A nanobody against an Actinomycetes PemK-like protein

The starting design was a 122-residue nanobody (VHH) modelled against a PemK-like protein from Actinomycetes, which it met mainly through its CDR3 loop. All structures and effects on binding described here were computed, not measured. Residues are numbered sequentially along each chain, without an antibody numbering scheme.

Target sequence: MEDYRGDGVVDYAPKPDGKPDTGEIVWTWVAFEDEPGQGKDRPVLLIGHDGPWLLGLMLTSKDHVQGSAVEPDSGRDYVDVGSGTWDAKQRPSEARVDRILRIDPEKIRREGSVLSAQEFQGVAEALRRRHGWR

Starting design: QVQLQESGGGLVQAGGSLRLSCAASGSIDSTSDLGWYRQAPGKEREFVATISRRRYTKYADSVKGRFTISRDNAKNTVYLQMNSLKPEDTAVYYCAVVRRDIDTGEPIPLYWGQGTQVTVSS

Co-folded model of the target and the binder:
Amino acid sequence: MEDYRGDGVVDYAPKPDGKPDTGEIVWTWVAFEDEPGQGKDRPVLLIGHDGPWLLGLMLTSKDHVQGSAVEPDSGRDYVDVGSGTWDAKQRPSEARVDRILRIDPEKIRREGSVLSAQEFQGVAEALRRRHGWR
Amino acid sequence: QVQLQESGGGLVQAGGSLRLSCAASGSIDSTSDLGWYRQAPGKEREFVATISRRRYTKYADSVKGRFTISRDNAKNTVYLQMNSLKPEDTAVYYCAVVRRDIDTGEPIPLYWGQGTQVTVSS
Repeated sequence: MEDYRGDGVVDYAPKPDGKPDTGEIVWTWVAFEDEPGQGKDRPVLLIGHDGPWLLGLMLTSKDHVQGSAVEPDSGRDYVDVGSGTWDAKQRPSEARVDRILRIDPEKIRREGSVLSAQEFQGVAEALRRRHGWR
Repeated sequence: QVQLQESGGGLVQAGGSLRLSCAASGSIDSTSDLGWYRQAPGKEREFVATISRRRYTKYADSVKGRFTISRDNAKNTVYLQMNSLKPEDTAVYYCAVVRRDIDTGEPIPLYWGQGTQVTVSS
């Protein structure tokens, strides 16, 4: 599934219904950008919808971002999401806002945590700034 | 401090059933996974089942179809219904709070109960 490139609307609507909802962190397969036939299970924050698809942002620890050899002008853009129980080590974490994933709800492998409305607000503001979303 | 207390273990004949319960007390994040592990004599503790806050479940292959995990989020209690028990299911069963490493996805049991013995006779 190709990454999302359209105009989007950020949505926060977690529900206790056993289905993946926006505001929830889930685990799903994410293709590598430079090798689309390869990928890895990654934690993804759900932030919106594109028809039948969910839209999401990859999460990682702040230590992992700083420890990777990310080039200064790579176009990658991260926003802090704080620390929480979505990570067993409760490390400060970030959401990657430049790459918006389209997620098949039926291929989500596991639920994680739900981001608070306050933590999500920071992500929503960053998405609007980065992509011109309303 | 989180404390986990298992109950419902005992002696049962092969083919029988038991239902384990685990009550959590103290400050537990209701979004954490809860799980069951077991340890037979002379063996390493092994995964049995987990259930998330929103009730996504996972089972070890050896128990799939025979065991059912469930949870009551209001009571912070997790259950394991064990049907069609076999002598190989004999073990101390431990309740656990489980979270994942955000970078690797590894499930990490963080807090353990004291364990409850299950003995299945032939």

In CDR3, the binder's I102 nestled among target P43, L59, T60, S61, W86 and D87. Its neighbour D103 hydrogen-bonded to target T60 and S61 and formed a salt bridge with R91. Binder R100 lay against target W27 and R110, while binder D101 sat near target D87, K89 and R91. From CDR1, D29 and T31 hydrogen-bonded to target T85, and from CDR2, R54 paired with target E111.

1. The outcome of I102K with G105S, both in CDR3, was a large predicted loss of binding. Isoleucine had occupied the site around target P43 and L59, and glycine had only grazed target W27. The candidate could not be placed reliably, so its contacts were unknown. Burying a charged lysine may have been costly, but the two substitutions were not separated. The starting design remained the current lead.

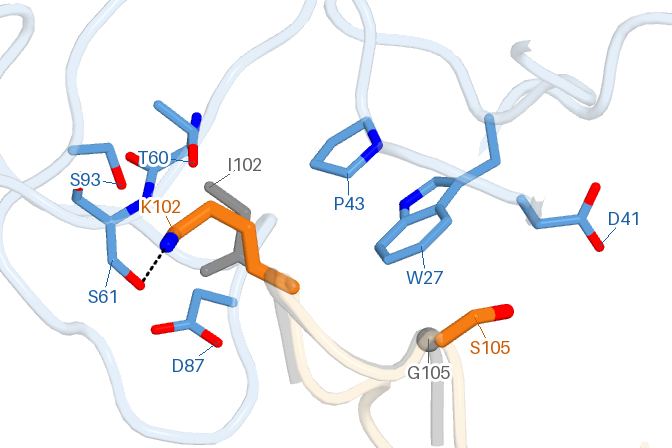
I102K and G105S, with old side chains gray, new ones orange and target residues, including W27, P43 and D87, blue. Here and below, any dashes link polar atoms that lie close in one sampled model; some don't hold up in repeat predictions, and the text doesn't count them.

2. The bottom line on T31S, in CDR1, was improved predicted binding. Serine kept the hydrogen bond to target T85, added another to that residue's backbone, and used its own backbone to bond to target R110. Binder I102 lost contact with target W86. Removing threonine's methyl group may have let the loop settle closer while retaining a hydroxyl. This candidate became the current lead.

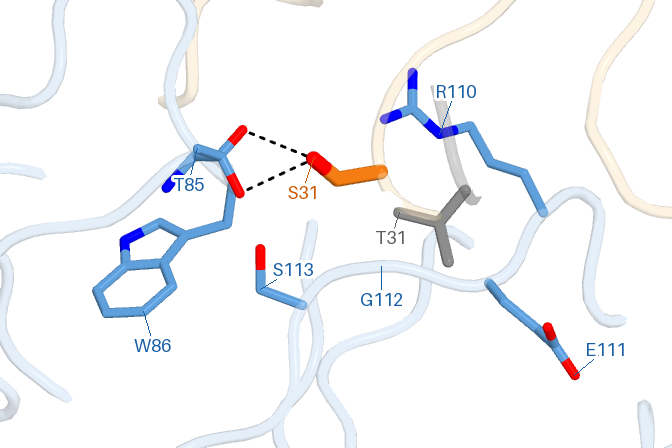
T31S near target T85, R110 and E111, with the old binder laid onto the new pose.

3. Once D33E was made in CDR1, the modelled interaction stayed about as strong as the current lead's. The longer glutamate kept the salt bridge to target R110 and also rested against it. Binder R53 gained contact with target E111, but binder S31 lost its bond to target R110. These changes may have cancelled out, and the substitution was not kept.

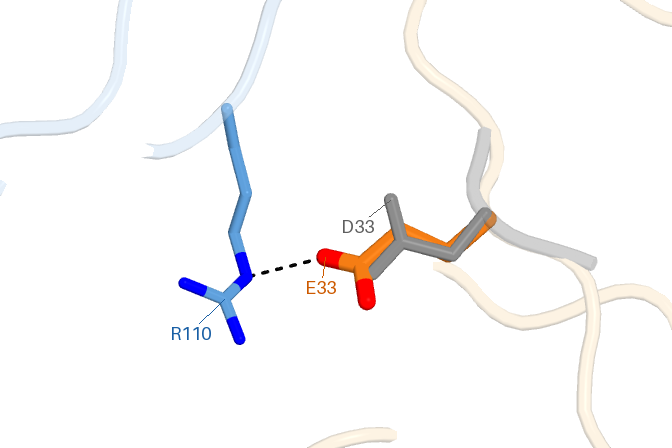
D33E beside target R110.

4. S32D against the current lead was a tie in predicted binding. Neither serine nor aspartate at this CDR1 position touched the target consistently, which probably explained the tolerance. New contacts from binder R99 to target D87 and binder I102 to target W86 brought no clear benefit, and serine stayed.

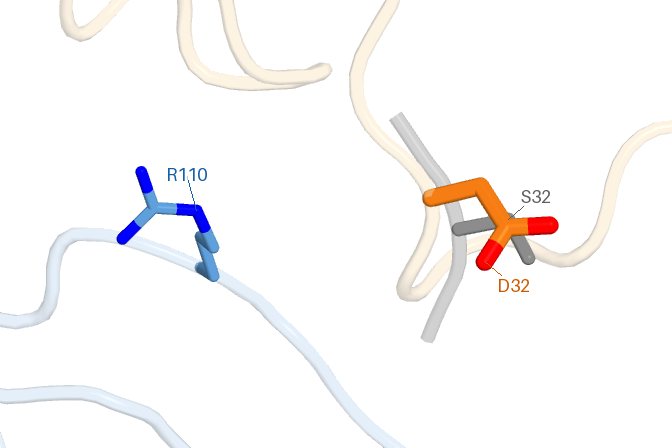
S32D shown with target R110.

5. The outcome of S52Y in CDR2 with D103Q in CDR3 was a large loss of computed binding. Tyrosine leaned on target E111, where serine had hardly reached the target. Glutamine hydrogen-bonded to target S61, D63 and R91, but gave up aspartate's salt bridge to R91 and its bond to T60. Binder D29 and S31 also lost contacts with target T85. Either the missing charge or the added bulk could have been responsible, and both substitutions were dropped.

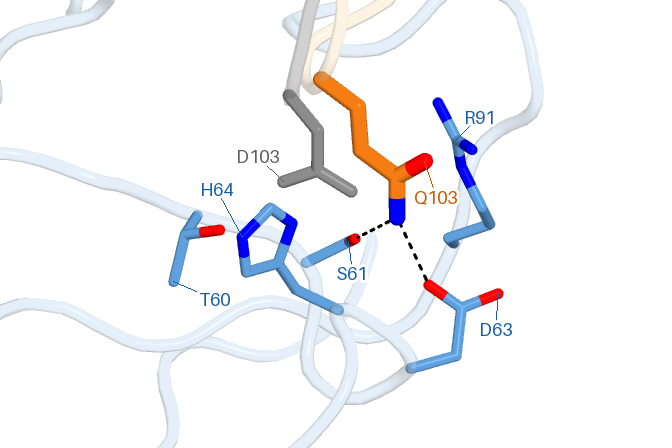
D103Q among target T60, S61, D63, H64 and R91.

6. For K58E in CDR2 with D101Q in CDR3, the bottom line was better predicted binding. Position 58 made no lasting contact in either form. Aspartate 101 had formed salt bridges with target K89 and R91 but lay close to the negative D87, whereas glutamine only brushed this patch. Binder R54 gained contacts with target I108 and R109, while hydrogen bonds from binder R54 to target G18 and binder S31 to target R110 disappeared. Relief of repulsion was a plausible cause, though neither substitution was tested alone. Both entered the current lead.

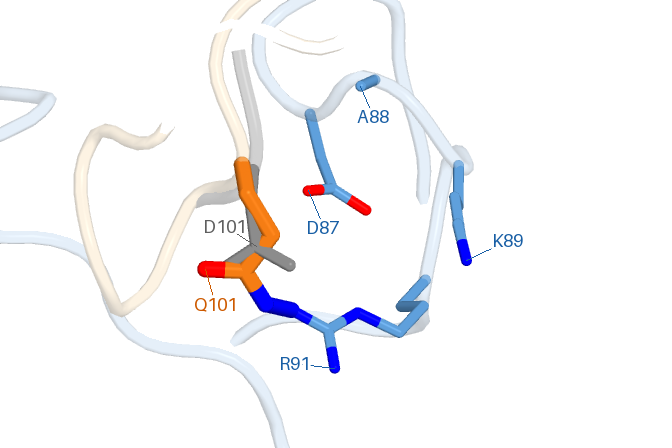
D101Q near target D87, A88, K89 and R91.

7. Once G105R was made in CDR3, the predicted interaction was undermined. Glycine had left room beside target W27, whereas arginine pressed against W27, K40 and D41, bringing its positive charge near that of K40. Binder D103 lost its backbone hydrogen bond to target K40, and binder I102 lost contact with target S61. The added bulk seemed to disturb its neighbours, and glycine was retained.

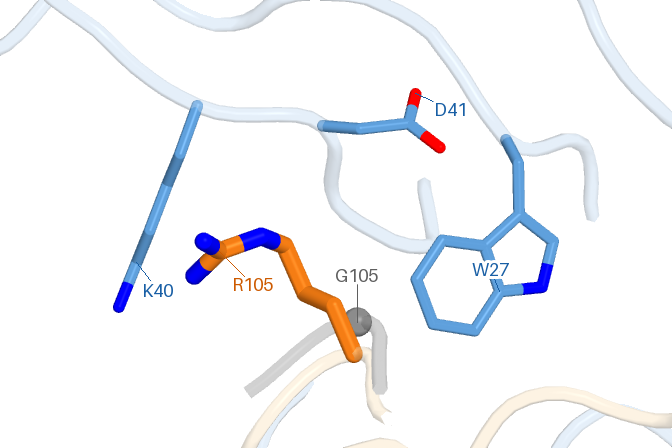
G105R beside target W27, K40 and D41.

8. Between R100E and the current lead, the predicted advantage went to the lead by a wide margin. This CDR3 arginine had rested on target W27 and R110 and shared a backbone hydrogen bond with A88. Glutamate might have been expected to suit the positive R110, yet no dependable pose emerged, so contacts could not explain the loss. Arginine stayed.

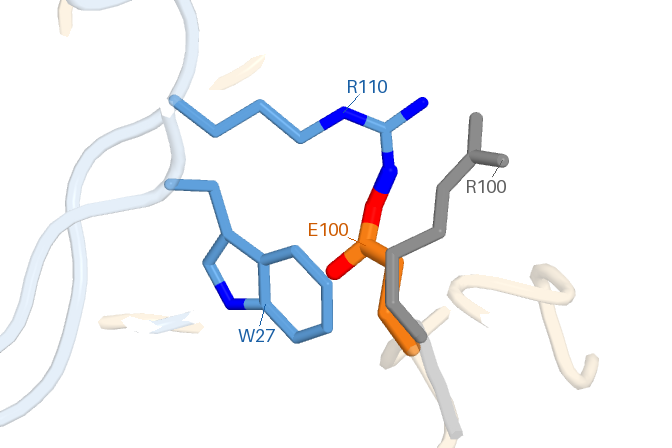
R100E shown with target W27 and R110.

9. The outcome of R99L, in CDR3, was no real change in predicted binding. Arginine had touched target T85, D87 and A88, while leucine reached only A88. The charge and extra reach apparently mattered little, and the current lead was unchanged.

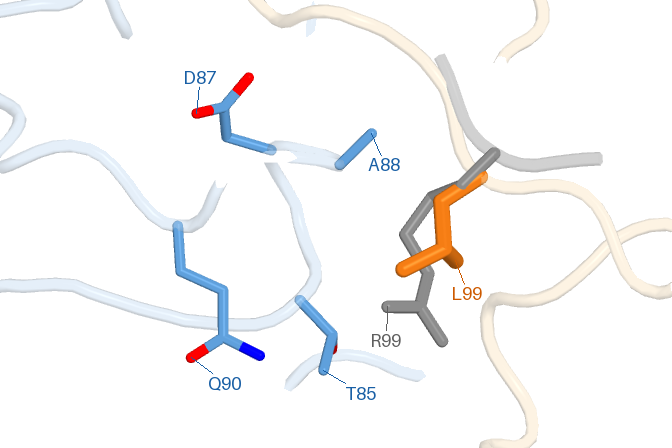
R99L near target T85, D87, A88 and Q90.

10. The bottom line on S52Y with I102L was far poorer predicted binding. In the current lead, binder S52 hydrogen-bonded to the backbone of target R109, and binder I102 filled its site by target P43. The candidate gave no trustworthy pose. Tyrosine 52 had now appeared in two large losses, suggesting limited room there without proving it. Neither substitution was kept.

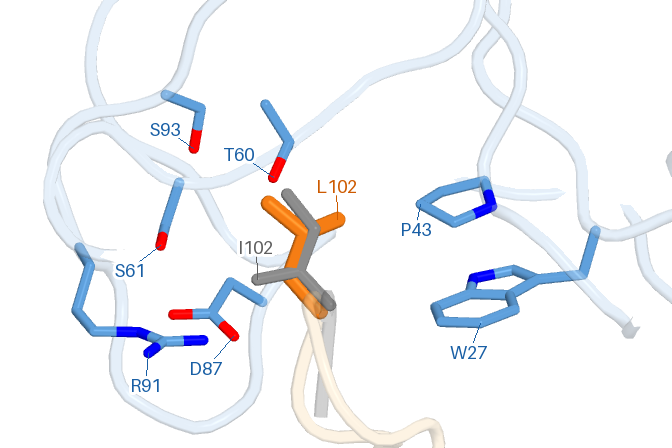
I102L shown with target residues including P43, T60, S61 and D87.

11. Once Y56V in CDR2 and R100V in CDR3 were made, the modelled interaction was severely weakened. Valine 56 still touched target R109 but lacked tyrosine's hydrogen bond to it. Valine 100 kept the contacts with target W27, R110 and A88 and removed a like-charge pairing, while binder R99 lost contact with target D87. The shorter side chains may have covered the surface less well, but their effects could not be separated. Both were discarded.

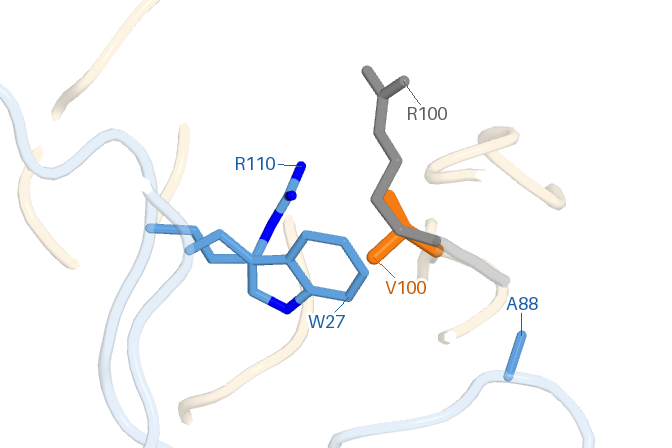
R100V beside target W27, A88 and R110.

12. Between S30R and the current lead, the predicted advantage went to the candidate. This CDR1 serine had only skimmed target E111 and G112, and arginine did likewise, also brushing G18. Binder D33 gained packing against target R110, while binder R99 lost contact with target D87. These small shifts did not clearly explain the gain. S30R joined the current lead.

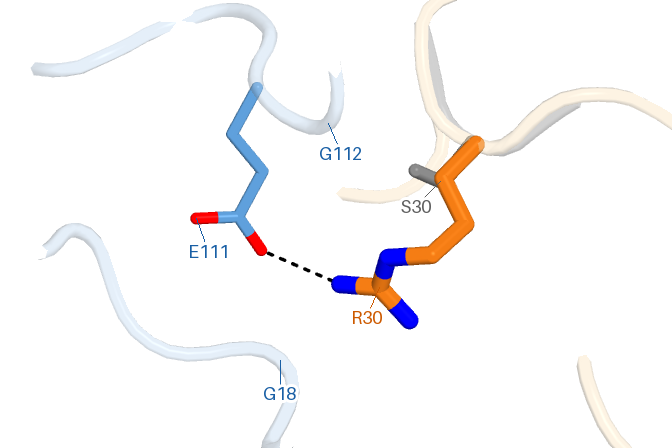
S30R near target G18, E111 and G112.

13. The outcome of G105E was a loss of predicted binding. Unlike glycine, glutamate lay against target W27 and K40 and formed salt bridges with K40 and R42. Binder Q101 also gained a hydrogen bond to target K89. However, binder D103 lost its bonds to target K40 and T60. Opposite charges at position 105 had now both disturbed D103, pointing to size as the likely problem. Glycine stayed.

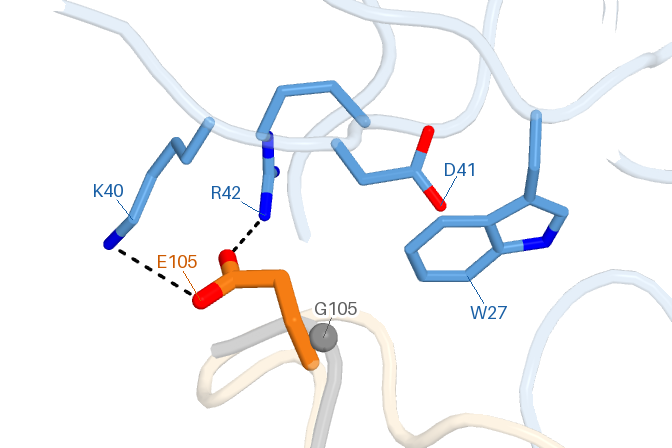
G105E beside target W27, K40, D41 and R42.

14. For I102L alone, the bottom line was poorer computed binding. Leucine touched the same target residues as isoleucine and kept the backbone hydrogen bond to target D87, so the contacts offered no explanation. Isoleucine branches closer to the backbone, and that shape may have fitted more snugly. The current lead stood.

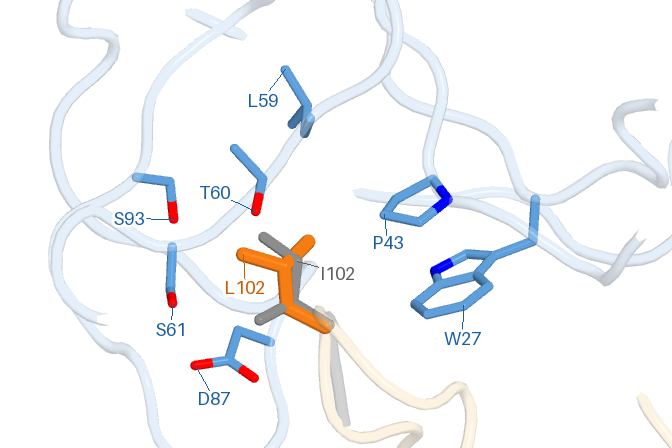
I102L among target P43, L59, T60, S61 and D87.

15. Once Y56D was made in CDR2, the predicted interaction was greatly undermined. Aspartate still touched target R109 and replaced tyrosine's hydrogen bond with a salt bridge. Binder R30 and R53 gained salt bridges to target E24 and E111 respectively, but binder R54 lost its bridge to E111 and its bond to the backbone of target P105. The aromatic ring may have provided a fit that charge pairs could not replace. Tyrosine was kept.

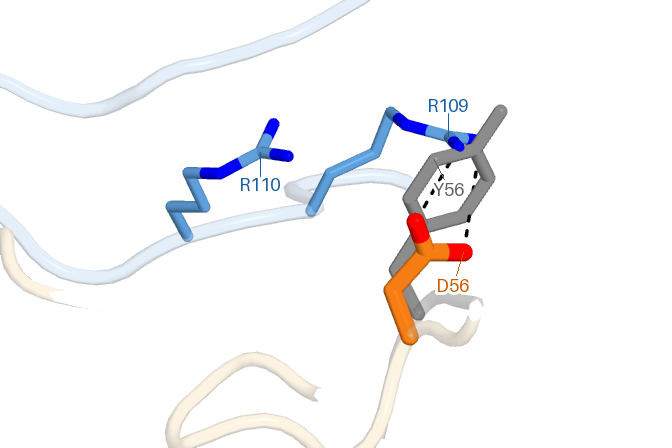
Y56D beside target R109 and R110.

The best design was candidate 12, which carried S30R, T31S, K58E and D101Q and was predicted to bind far better than the start, with a confidently modelled interface.

Final design: QVQLQESGGGLVQAGGSLRLSCAASGSIDRSSDLGWYRQAPGKEREFVATISRRRYTEYADSVKGRFTISRDNAKNTVYLQMNSLKPEDTAVYYCAVVRRQIDTGEPIPLYWGQGTQVTVSS

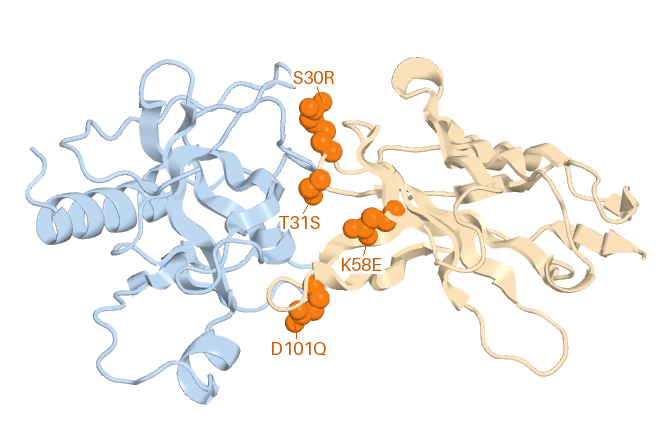
The final complex, with the target pale blue, the binder pale orange and side chains that differ from the start as orange spheres.

Against this target, the predictions favored preserving the binder's CDR3 core: isoleucine at 102 against target P43 and L59, aspartate at 103 for target T60, S61 and R91, and arginine at 100 across target W27 and R110. The case for D103 rested on its contacts and a paired substitution. In CDR2, they favored tyrosine at 56 and probably a small serine at 52, both facing target R109, with binder R54 reaching target E111. Gains came around this core, from serine at 31, arginine at 30, and neutral glutamine at 101 together with glutamate at 58. The predictions argued against large side chains at 105, acids at 56 or 100, reshaping position 102, and adding salt bridges at the expense of established contacts.